# A helical minibinder against a Mutator family transposase

## The starting interface

The starting design was a minibinder of two helices joined by an acidic loop, modelled against a Mutator family transposase from Bacillales (the sequence may cover only one domain).

Target: MSNSILNSDFANQLENMIKDFVQEKLEFIMREEIKNFLQVEQEHVQNSRNGYYHRTLDTKYGKIEALTVPRDRNGDFQTQLFEPYQRQDGWLEQAIIKMYQSGMSTREIGKFIERILGSTYSPTTIVYY

Starting design: QTFTIDDLMDRMYQAAVAVVERAADDDDDDDDDDEEERIRIAIESAFETVFSAFISQFYRQRQ

In silico complex, binder last:
């Protein structure tokens, strides 16, 4: 790669662009989720929107600090956008993606991870992407 | 079959890098303000493409 435009200043700008884009889109999706939730669940229960709350979302590209999440008055809405359990190691996932994109086979990637971590792993995890 | 938000962001980053690398190869024509804006627009278009693929899997549950 001979692209000098991808210096540290641009990488930081790109990370911020990604975080901003994702925050806006997730907030839009959650507004659609609660709208549909209220339409379906209110056929026999009275409910309504009840503003928003703010939370953080930790990503491998940094923290989204003020993600607005809608609430319903009954407290029954729960967005389906977030996974139930925490991510353990974001750098490992990025490394796996980069190795896969450079043309390494899943077997080669597995041998590298085994050497670095010295632990058991499943090649099936690598094909998750 | 589950994609994470980190997976989405990785694909967005890679798409943006590809846009920038292609623009750099064509940048021998003496770039200026318009070139940076065109690159930004292309990056945002790539974000929309990647995000649309992600959201299509999410919305299949709403049939």
């Amino acid at each position: 790669m001979s692209n000098s435009i991808l210096n540290s200043d641009f990488a930081n700008q790109l990370e911020n662009m990604i975080k901003d884009f994702v925050q806006e889109k997730l907030e839009f999706i959650m507004r659609e989720e609660i709208k549909n939730f209220l339409q379906v669940e209110q056929e026999h229960v009275q409910n309504s929107r009840n503003g928003y709350y703010h939370r953080t979302l930790d990503t491998k590209y940094g923290k989204i600090e003020a993600l607005t999440v809608p609430r319903d008055r009954n407290g029954d809405f729960q967005t389906q956008l977030f996974e139930p359990y925490q991510r353990q190691d974001g750098w490992l996932e990025q490394a796996i993606i980069k190795m896969y994109q450079s043309g390494m086979s899943t077997r080669e990637i597995g041998k590298f991870i085994e050497r670095i971590l010295g632990s058991t792993y499943s090649p099936t995890t690598i094909v998750y992407y | 079959q589950t994609f994470t938000i980190d997976d989405l962001m990785d694909r967005m980053y890679q798409a943006a890098v590809a846009v920038v690398e292609r623009a750099a190869d064509d940048d021998d024509d003496d770039d200026d303000d318009d070139e940076e804006e065109r690159i930004r627009i292309a990056i945002e278009s790539a974000f929309e493409t990647v995000f649309s693929a992600f959201i299509s899997q999410f919305y299949r549950q709403r049939q």

Every structure here was computed, and so was every verdict on binding; none was measured.

Binder M9, M12 and Y13 on helix 1, with F47 and F51 on helix 2, covered a largely hydrophobic target face formed by L14, M17, I18, F21 and V22. At its edges, binder D10 formed a salt bridge with target K60 and a hydrogen bond with target Y61, while binder E48 paired with target K25. Each step applied several changes to the parent sequence, meaning the best design up to that point, and was compared with it.

## The target's helical face

In step 1, the variant with D6K, E21D, F47Y and F51L behaved in the model as a severely compromised binder. It could not be placed reliably, so only the old contacts offered clues. D6K put a positive charge beside target K60, F47Y brought a hydroxyl to a nonpolar patch, and F51L removed a ring from target F21, K25 and I29. Any of these could have contributed.

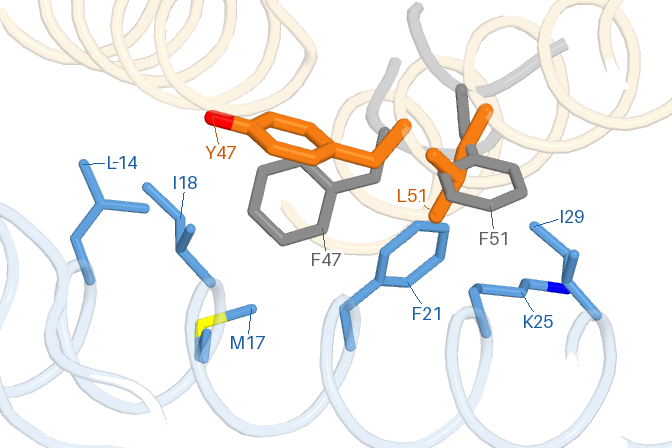
F47Y and F51L laid onto the earlier pose, with old side chains gray, new ones orange and target L14, M17, I18, F21, K25 and I29 blue. The close-ups each come from a single predicted structure, whose polar contacts are dashed; only those that persist from model to model count as bonds in the text.

Step 2 made T2S, Y13R and Q14T, which per the model probably did not alter affinity. The pose shifted, and binder R13 kept target I18 and Y61 but lost target L14. Arginine's long aliphatic stem may have partly replaced the ring. The other changed positions made no lasting contact.

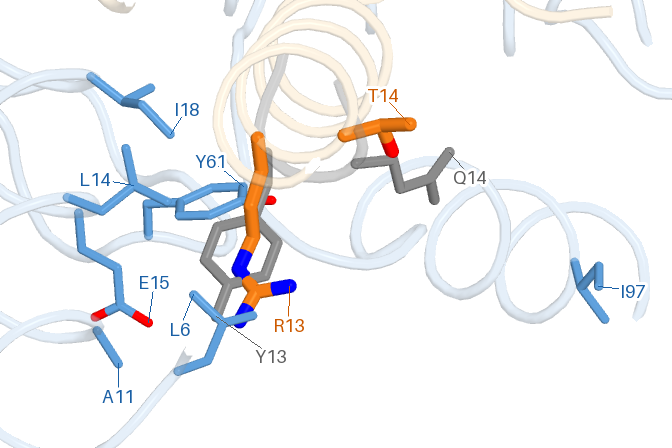
Y13R and Q14T near target L14, I18 and Y61.

The step 3 variant, with M12L, Q14T, V20A and F58W, was predicted to bind about as strongly as the parent sequence. In a shifted pose, binder L12 held target I18 and F21 but not V22, binder A20 still reached target I5 and F10, and binder W58 kept target L81 but not Q80. These hydrophobic substitutions appeared tolerable together, and none was kept.

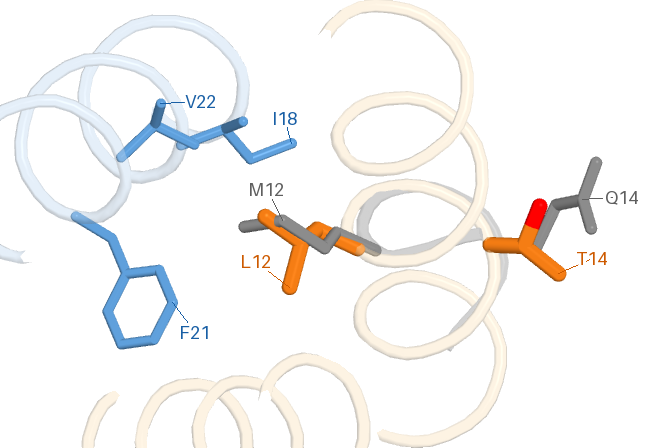
M12L and Q14T with target I18, F21 and V22.

Carrying M9N, R11L, D27E and E48L in step 4, the binder was impaired in predicted binding. The shorter, polar N9 lost target K19, V22 and T59, and binder L48 could not form the salt bridge to target K25. As the pose moved, binder L11 found target W91, F112 and I116 and the N terminus gained backbone hydrogen bonds, apparently too little compensation.

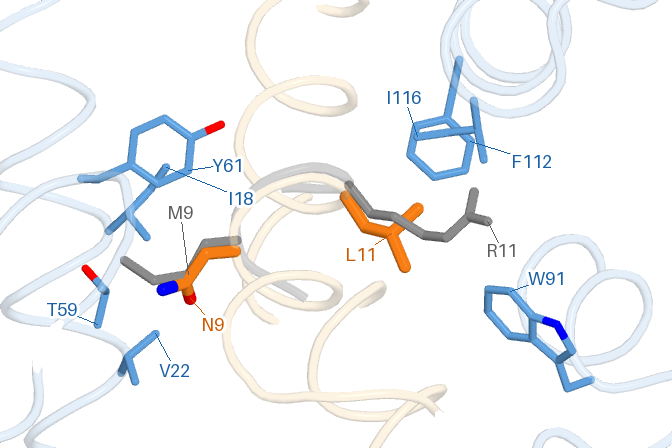
M9N and R11L with target I18, V22, Y61, W91, F112 and I116.

In step 5, the variant with D10W, Q14F, F47W and F58E behaved as a much poorer binder in the prediction. No dependable arrangement emerged. D10W removed the carboxylate serving target K60 and Y61, F47W enlarged a central ring, and F58E put a charge where the binder had met target Q80 and L81. Their effects could not be separated.

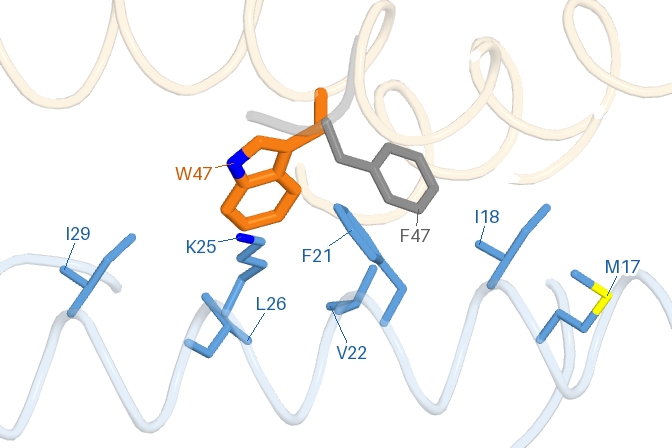
F47W with target M17, I18, F21, V22 and K25.

## Along the binder's second helix

Step 6 made T2N, F51Y and S52R, which per the model probably boosted affinity. Binder Y51 stayed against target F21 and K25, traded I29 for I116, and hydrogen-bonded to the I116 backbone. Binder R52 reached the backbone of target L117 and G118, where serine had made no steady contact. Binder N2 remained free.

The pose shifted too: binder I55 moved from target I29 to L117, and binder F58 from target Q80 and L81 to L92 and E93. The new hydrogen bonds plausibly anchored this arrangement, though neither change was tested alone. This variant became the parent sequence.

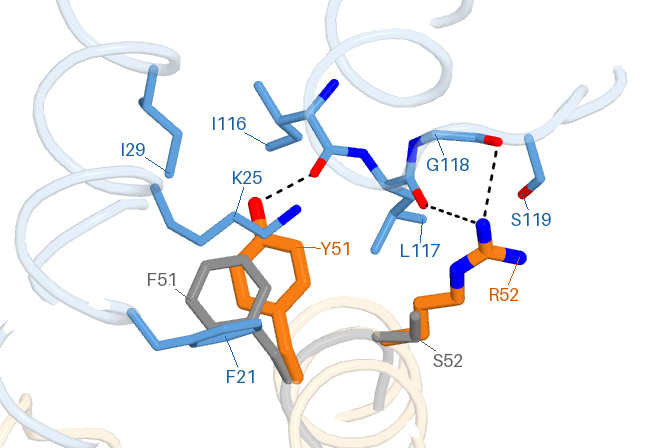
F51Y and S52R with target F21, K25, I116, L117 and G118.

The step 7 variant, with D26E, D34A and F58Q, was expected to bind about as strongly as the parent sequence, which stayed in place. Binder Q58 still lay against target L92 and hydrogen-bonded to the backbone of L92 and E93, perhaps offsetting the lost ring. Binder positions 26 and 34 stayed clear of the target.

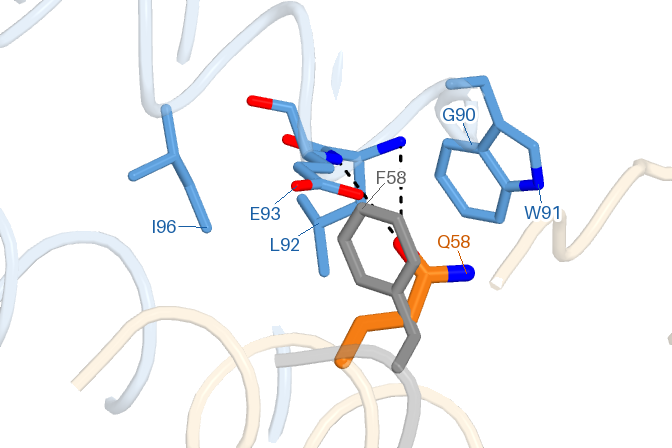
F58Q with target G90, L92 and E93.

Carrying N2K, I5L, I39L and Y59W in step 8, the binder was improved in predicted binding. Binder Y59 had touched target I96, I113 and Y129, whereas W59 settled against target I109, G110 and I113. A broad indole can lie close to a helix where glycine leaves room, which may have helped. Binder L5 kept target W91 and exchanged L26 for V22, while K2 and L39 made no steady contact. The changes were carried forward together as the new parent sequence.

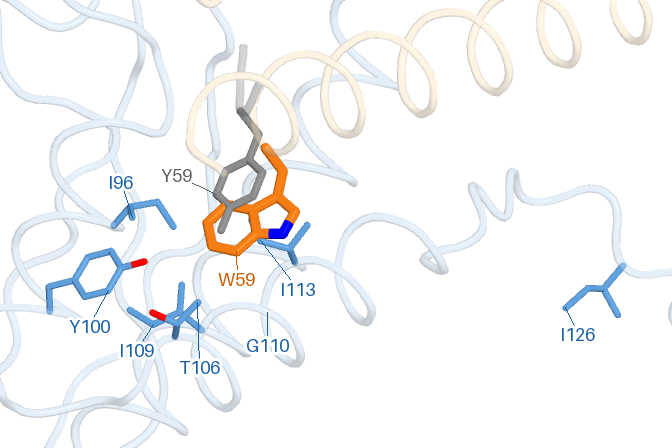
Y59W with target I96, I109, G110 and I113.

In step 9, the variant with Y13F, L39F, E48D and F58M behaved in the model as an equivalent binder and was not adopted. Binder F13 kept target L14, I18 and Y61, suggesting that the hydroxyl was dispensable. Binder D48 retained the salt bridge to target K25 but lost a hydrogen bond to the target Y121 backbone. Binder M58 covered target L92, E93 and I96 as phenylalanine had.

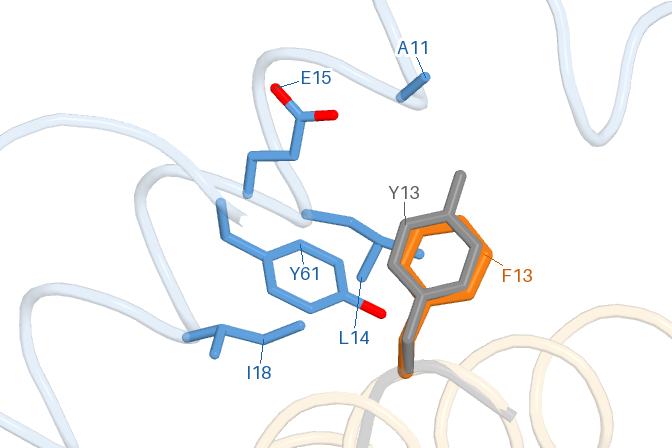
Y13F with target L14, I18 and Y61.

Step 10 made L39M, E48N and F58N, which per the model probably lowered affinity. Binder N48 lost both the target K25 salt bridge and the Y121 hydrogen bond. Since the similarly sized aspartate had been tolerated, charge may have mattered more than length. Binder N58, however, only grazed target L92 and E93, a second plausible cost.

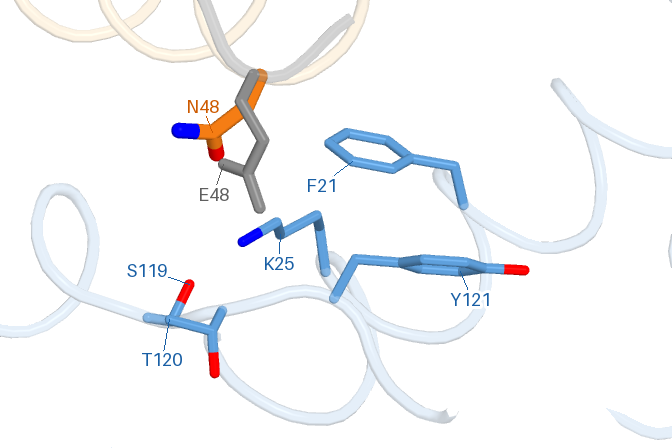
E48N with target F21, K25 and Y121.

## The central patch and its polar rim

The step 11 variant, with M12R, A24K and F58I, was predicted to bind far less strongly. Its position on the target was unresolved. M12R introduced a charge where methionine had nestled among target I18, F21 and V22, a likely penalty, although the branched isoleucine at binder position 58 may also have fitted poorly.

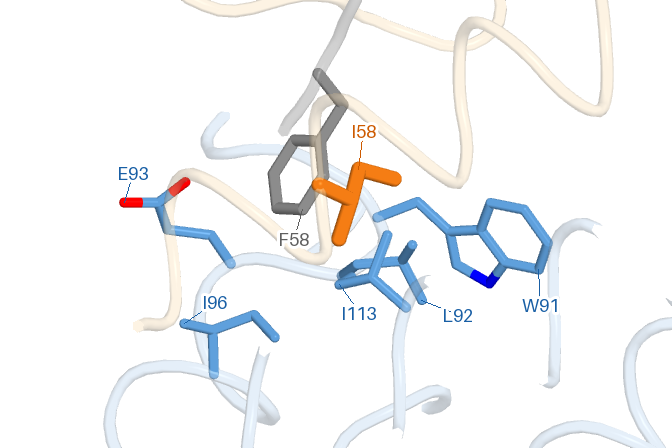
F58I laid onto the earlier pose, with target L92, E93 and I96.

Carrying M12F, I43T, F47W and E48I in step 12, the binder was heavily impaired in predicted binding. The model found no trustworthy placement. Binder positions 12 and 47 shared target I18 and F21, so enlarging both may have crowded the centre. I43T also put a polar group by target M17, and E48I removed the partner of target K25.

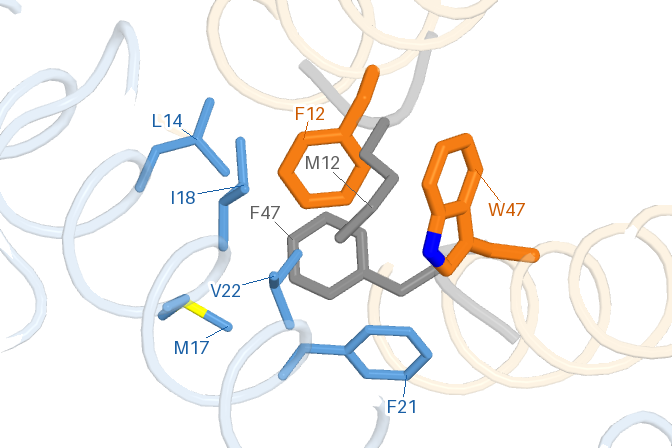
F47W and M12F laid onto the earlier pose, with target L14, M17, I18, F21 and V22.

In step 13, the variant with F3E, D10L, E44K and R62M behaved as a compromised binder in the prediction. Binder L10 lost its polar bonds to target K60 and Y61, and binder M62 traded a salt bridge with target E93 for contact with I96. Binder E3 lost the backbone hydrogen bond that F3 had made with target W91. These losses seemed likelier causes than binder K44, which still lay against target M17 and Y121.

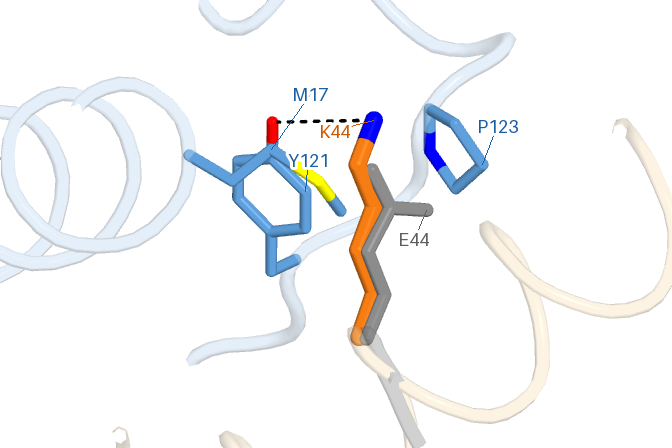
E44K with target M17, Y121 and P123.

Step 14 made M9E, I55V, F58W and R62N, which per the model probably reduced affinity. Binder E9 kept target I18, V22 and Y61 and gained hydrogen bonds to target T59 and the K60 backbone, but placed a charge in fairly nonpolar surroundings. Binder N62 no longer engaged target E93. Binder V55 and W58 retained their predecessors' partners, so the new charge and the lost salt bridge were the more evident suspects.

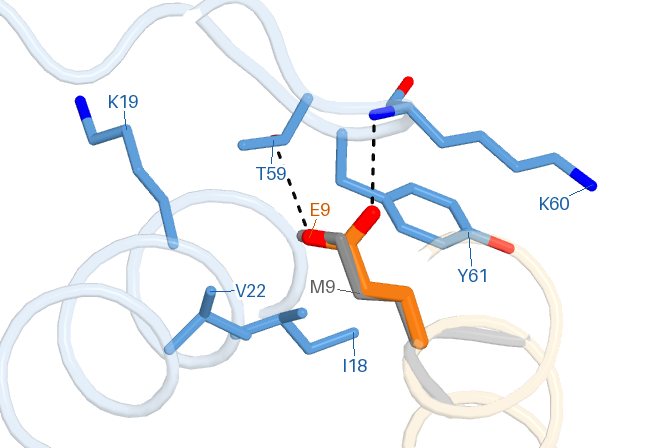
M9E with target I18, V22, T59, K60 and Y61.

The step 15 variant, with L39M, Y51R and F54D, was expected to bind much less strongly. Binder R51 lost target F21 and I116 and only brushed the like-charged K25, while binder D54 left target W91. The pose shifted and central contacts loosened, although binder M39 reached target F10. The aromatic rings had probably helped to seat helix 2.

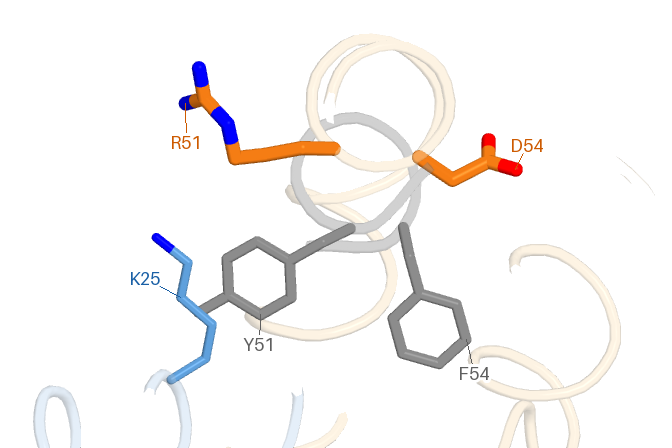
Y51R and F54D with target K25.

## The binder's N terminus and target W91

Carrying F3L, L8K, D10N and F47L in step 16, the binder was greatly impaired in predicted binding. The pose shifted, and binder positions 3 and 8 left target W91 for Y85. Binder N10 kept the hydrogen bond to target Y61 but lost the K60 salt bridge, and the smaller L47 lost target L14 and M17. The damage was probably spread over several sites.

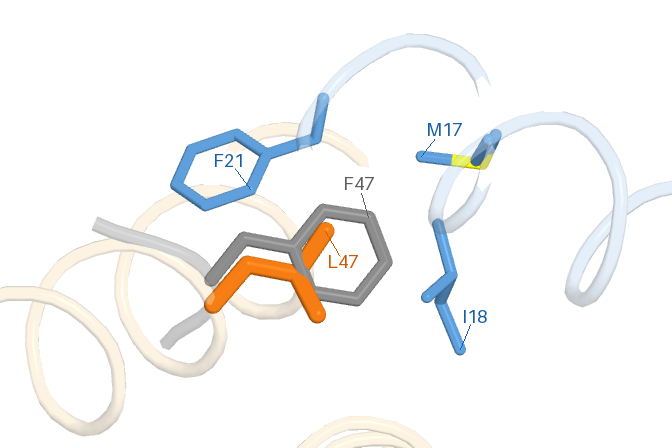
F47L with target M17, I18 and F21.

In step 17, the variant with F3I, L5A, L8M and L39K behaved in the model as a far weaker binder. No convincing complex formed. Binder F3, L5 and L8 had all engaged target W91, and alanine was probably too short to span target V22 and W91 as L5 had.

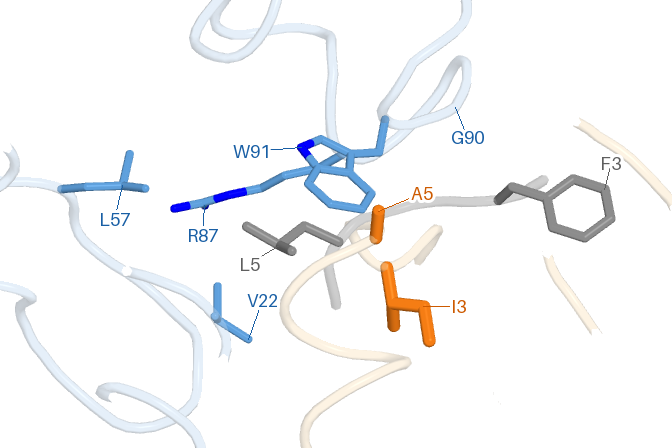
L5A and F3I laid onto the earlier pose, with target V22, R87 and W91.

Step 18 made F3M, M12S and E44L, which per the model probably lowered affinity sharply. The binder took a different pose. Its small, polar S12 lost target I18, F21 and V22, plausibly leaving the centre underfilled. Binder M3 bonded to the backbone of target Y85 instead of W91, and binder L44 exchanged target Y121 for I18.

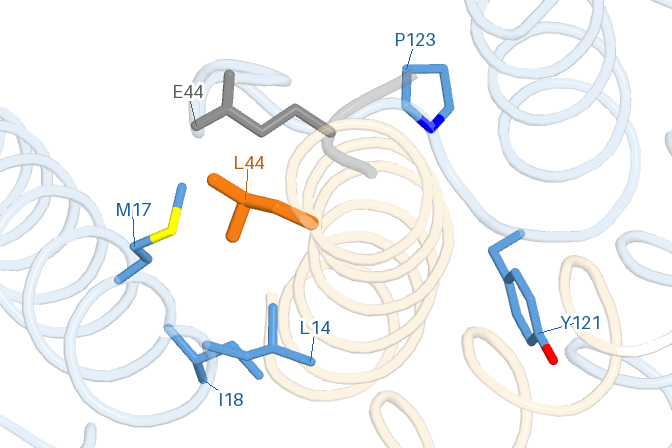
E44L with target M17, I18 and Y121.

The step 19 variant, with F3I, L5T, L8G and E48L, was predicted to bind far less strongly. Its placement was uncertain. Threonine and glycine offered target W91 much less hydrophobic surface than the leucines had, glycine could destabilize helix 1, and E48L removed the acid facing target K25.

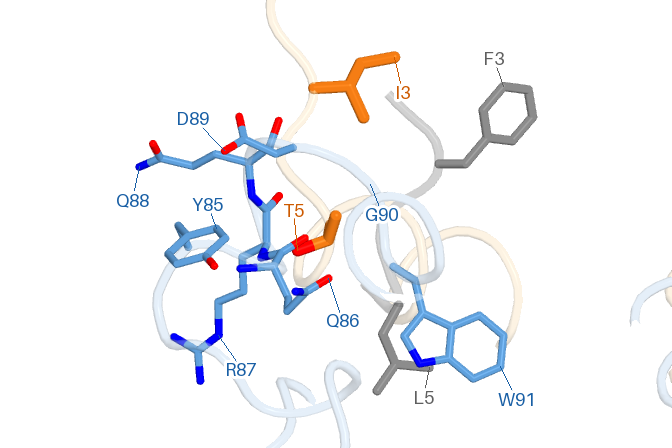
L5T and F3I laid onto the earlier pose, with target R87, G90 and W91.

## The resulting complex

The best design was the one from step 8, which differed from the start by T2K, I5L, I39L, F51Y, S52R and Y59W. Its interface was modelled confidently, and its predicted binding was far better than the starting design's.

Final design: QKFTLDDLMDRMYQAAVAVVERAADDDDDDDDDDEEERLRIAIESAFETVYRAFISQFWRQRQ

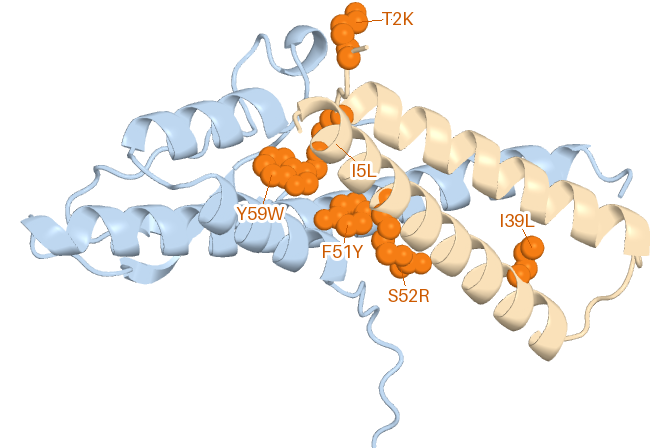
The whole final complex, with the target pale blue, the binder pale orange and side chains that differ from the start as orange spheres.

## What the target wants

The predictions favored hydrophobic cover over target L14, M17, I18, F21 and V22, supplied by methionine at binder position 9, methionine or perhaps leucine at 12, and phenylalanine at 47. Target W91 was served by binder L5, L8 and F54 and the backbone of F3. Toward target I109 to G118, the preferred combination was binder Y51 and R52, able to hydrogen-bond to backbone, with hydrophobic I55 and a broad W59.

Around the rim, the models favored complementary charges: aspartate at binder position 10 for target K60, either acid at 48 for target K25, and arginine at 62 for target E93. Binder position 13 tolerated phenylalanine or arginine, and 58 tolerated glutamine or methionine.

The predictions argued against removing those salt bridges, putting polar residues at binder positions 9 or 12, replacing F47, charging 51 and 54, or shrinking the leucines beside target W91. Because changes always came in groups, each of these preferences remained an inference.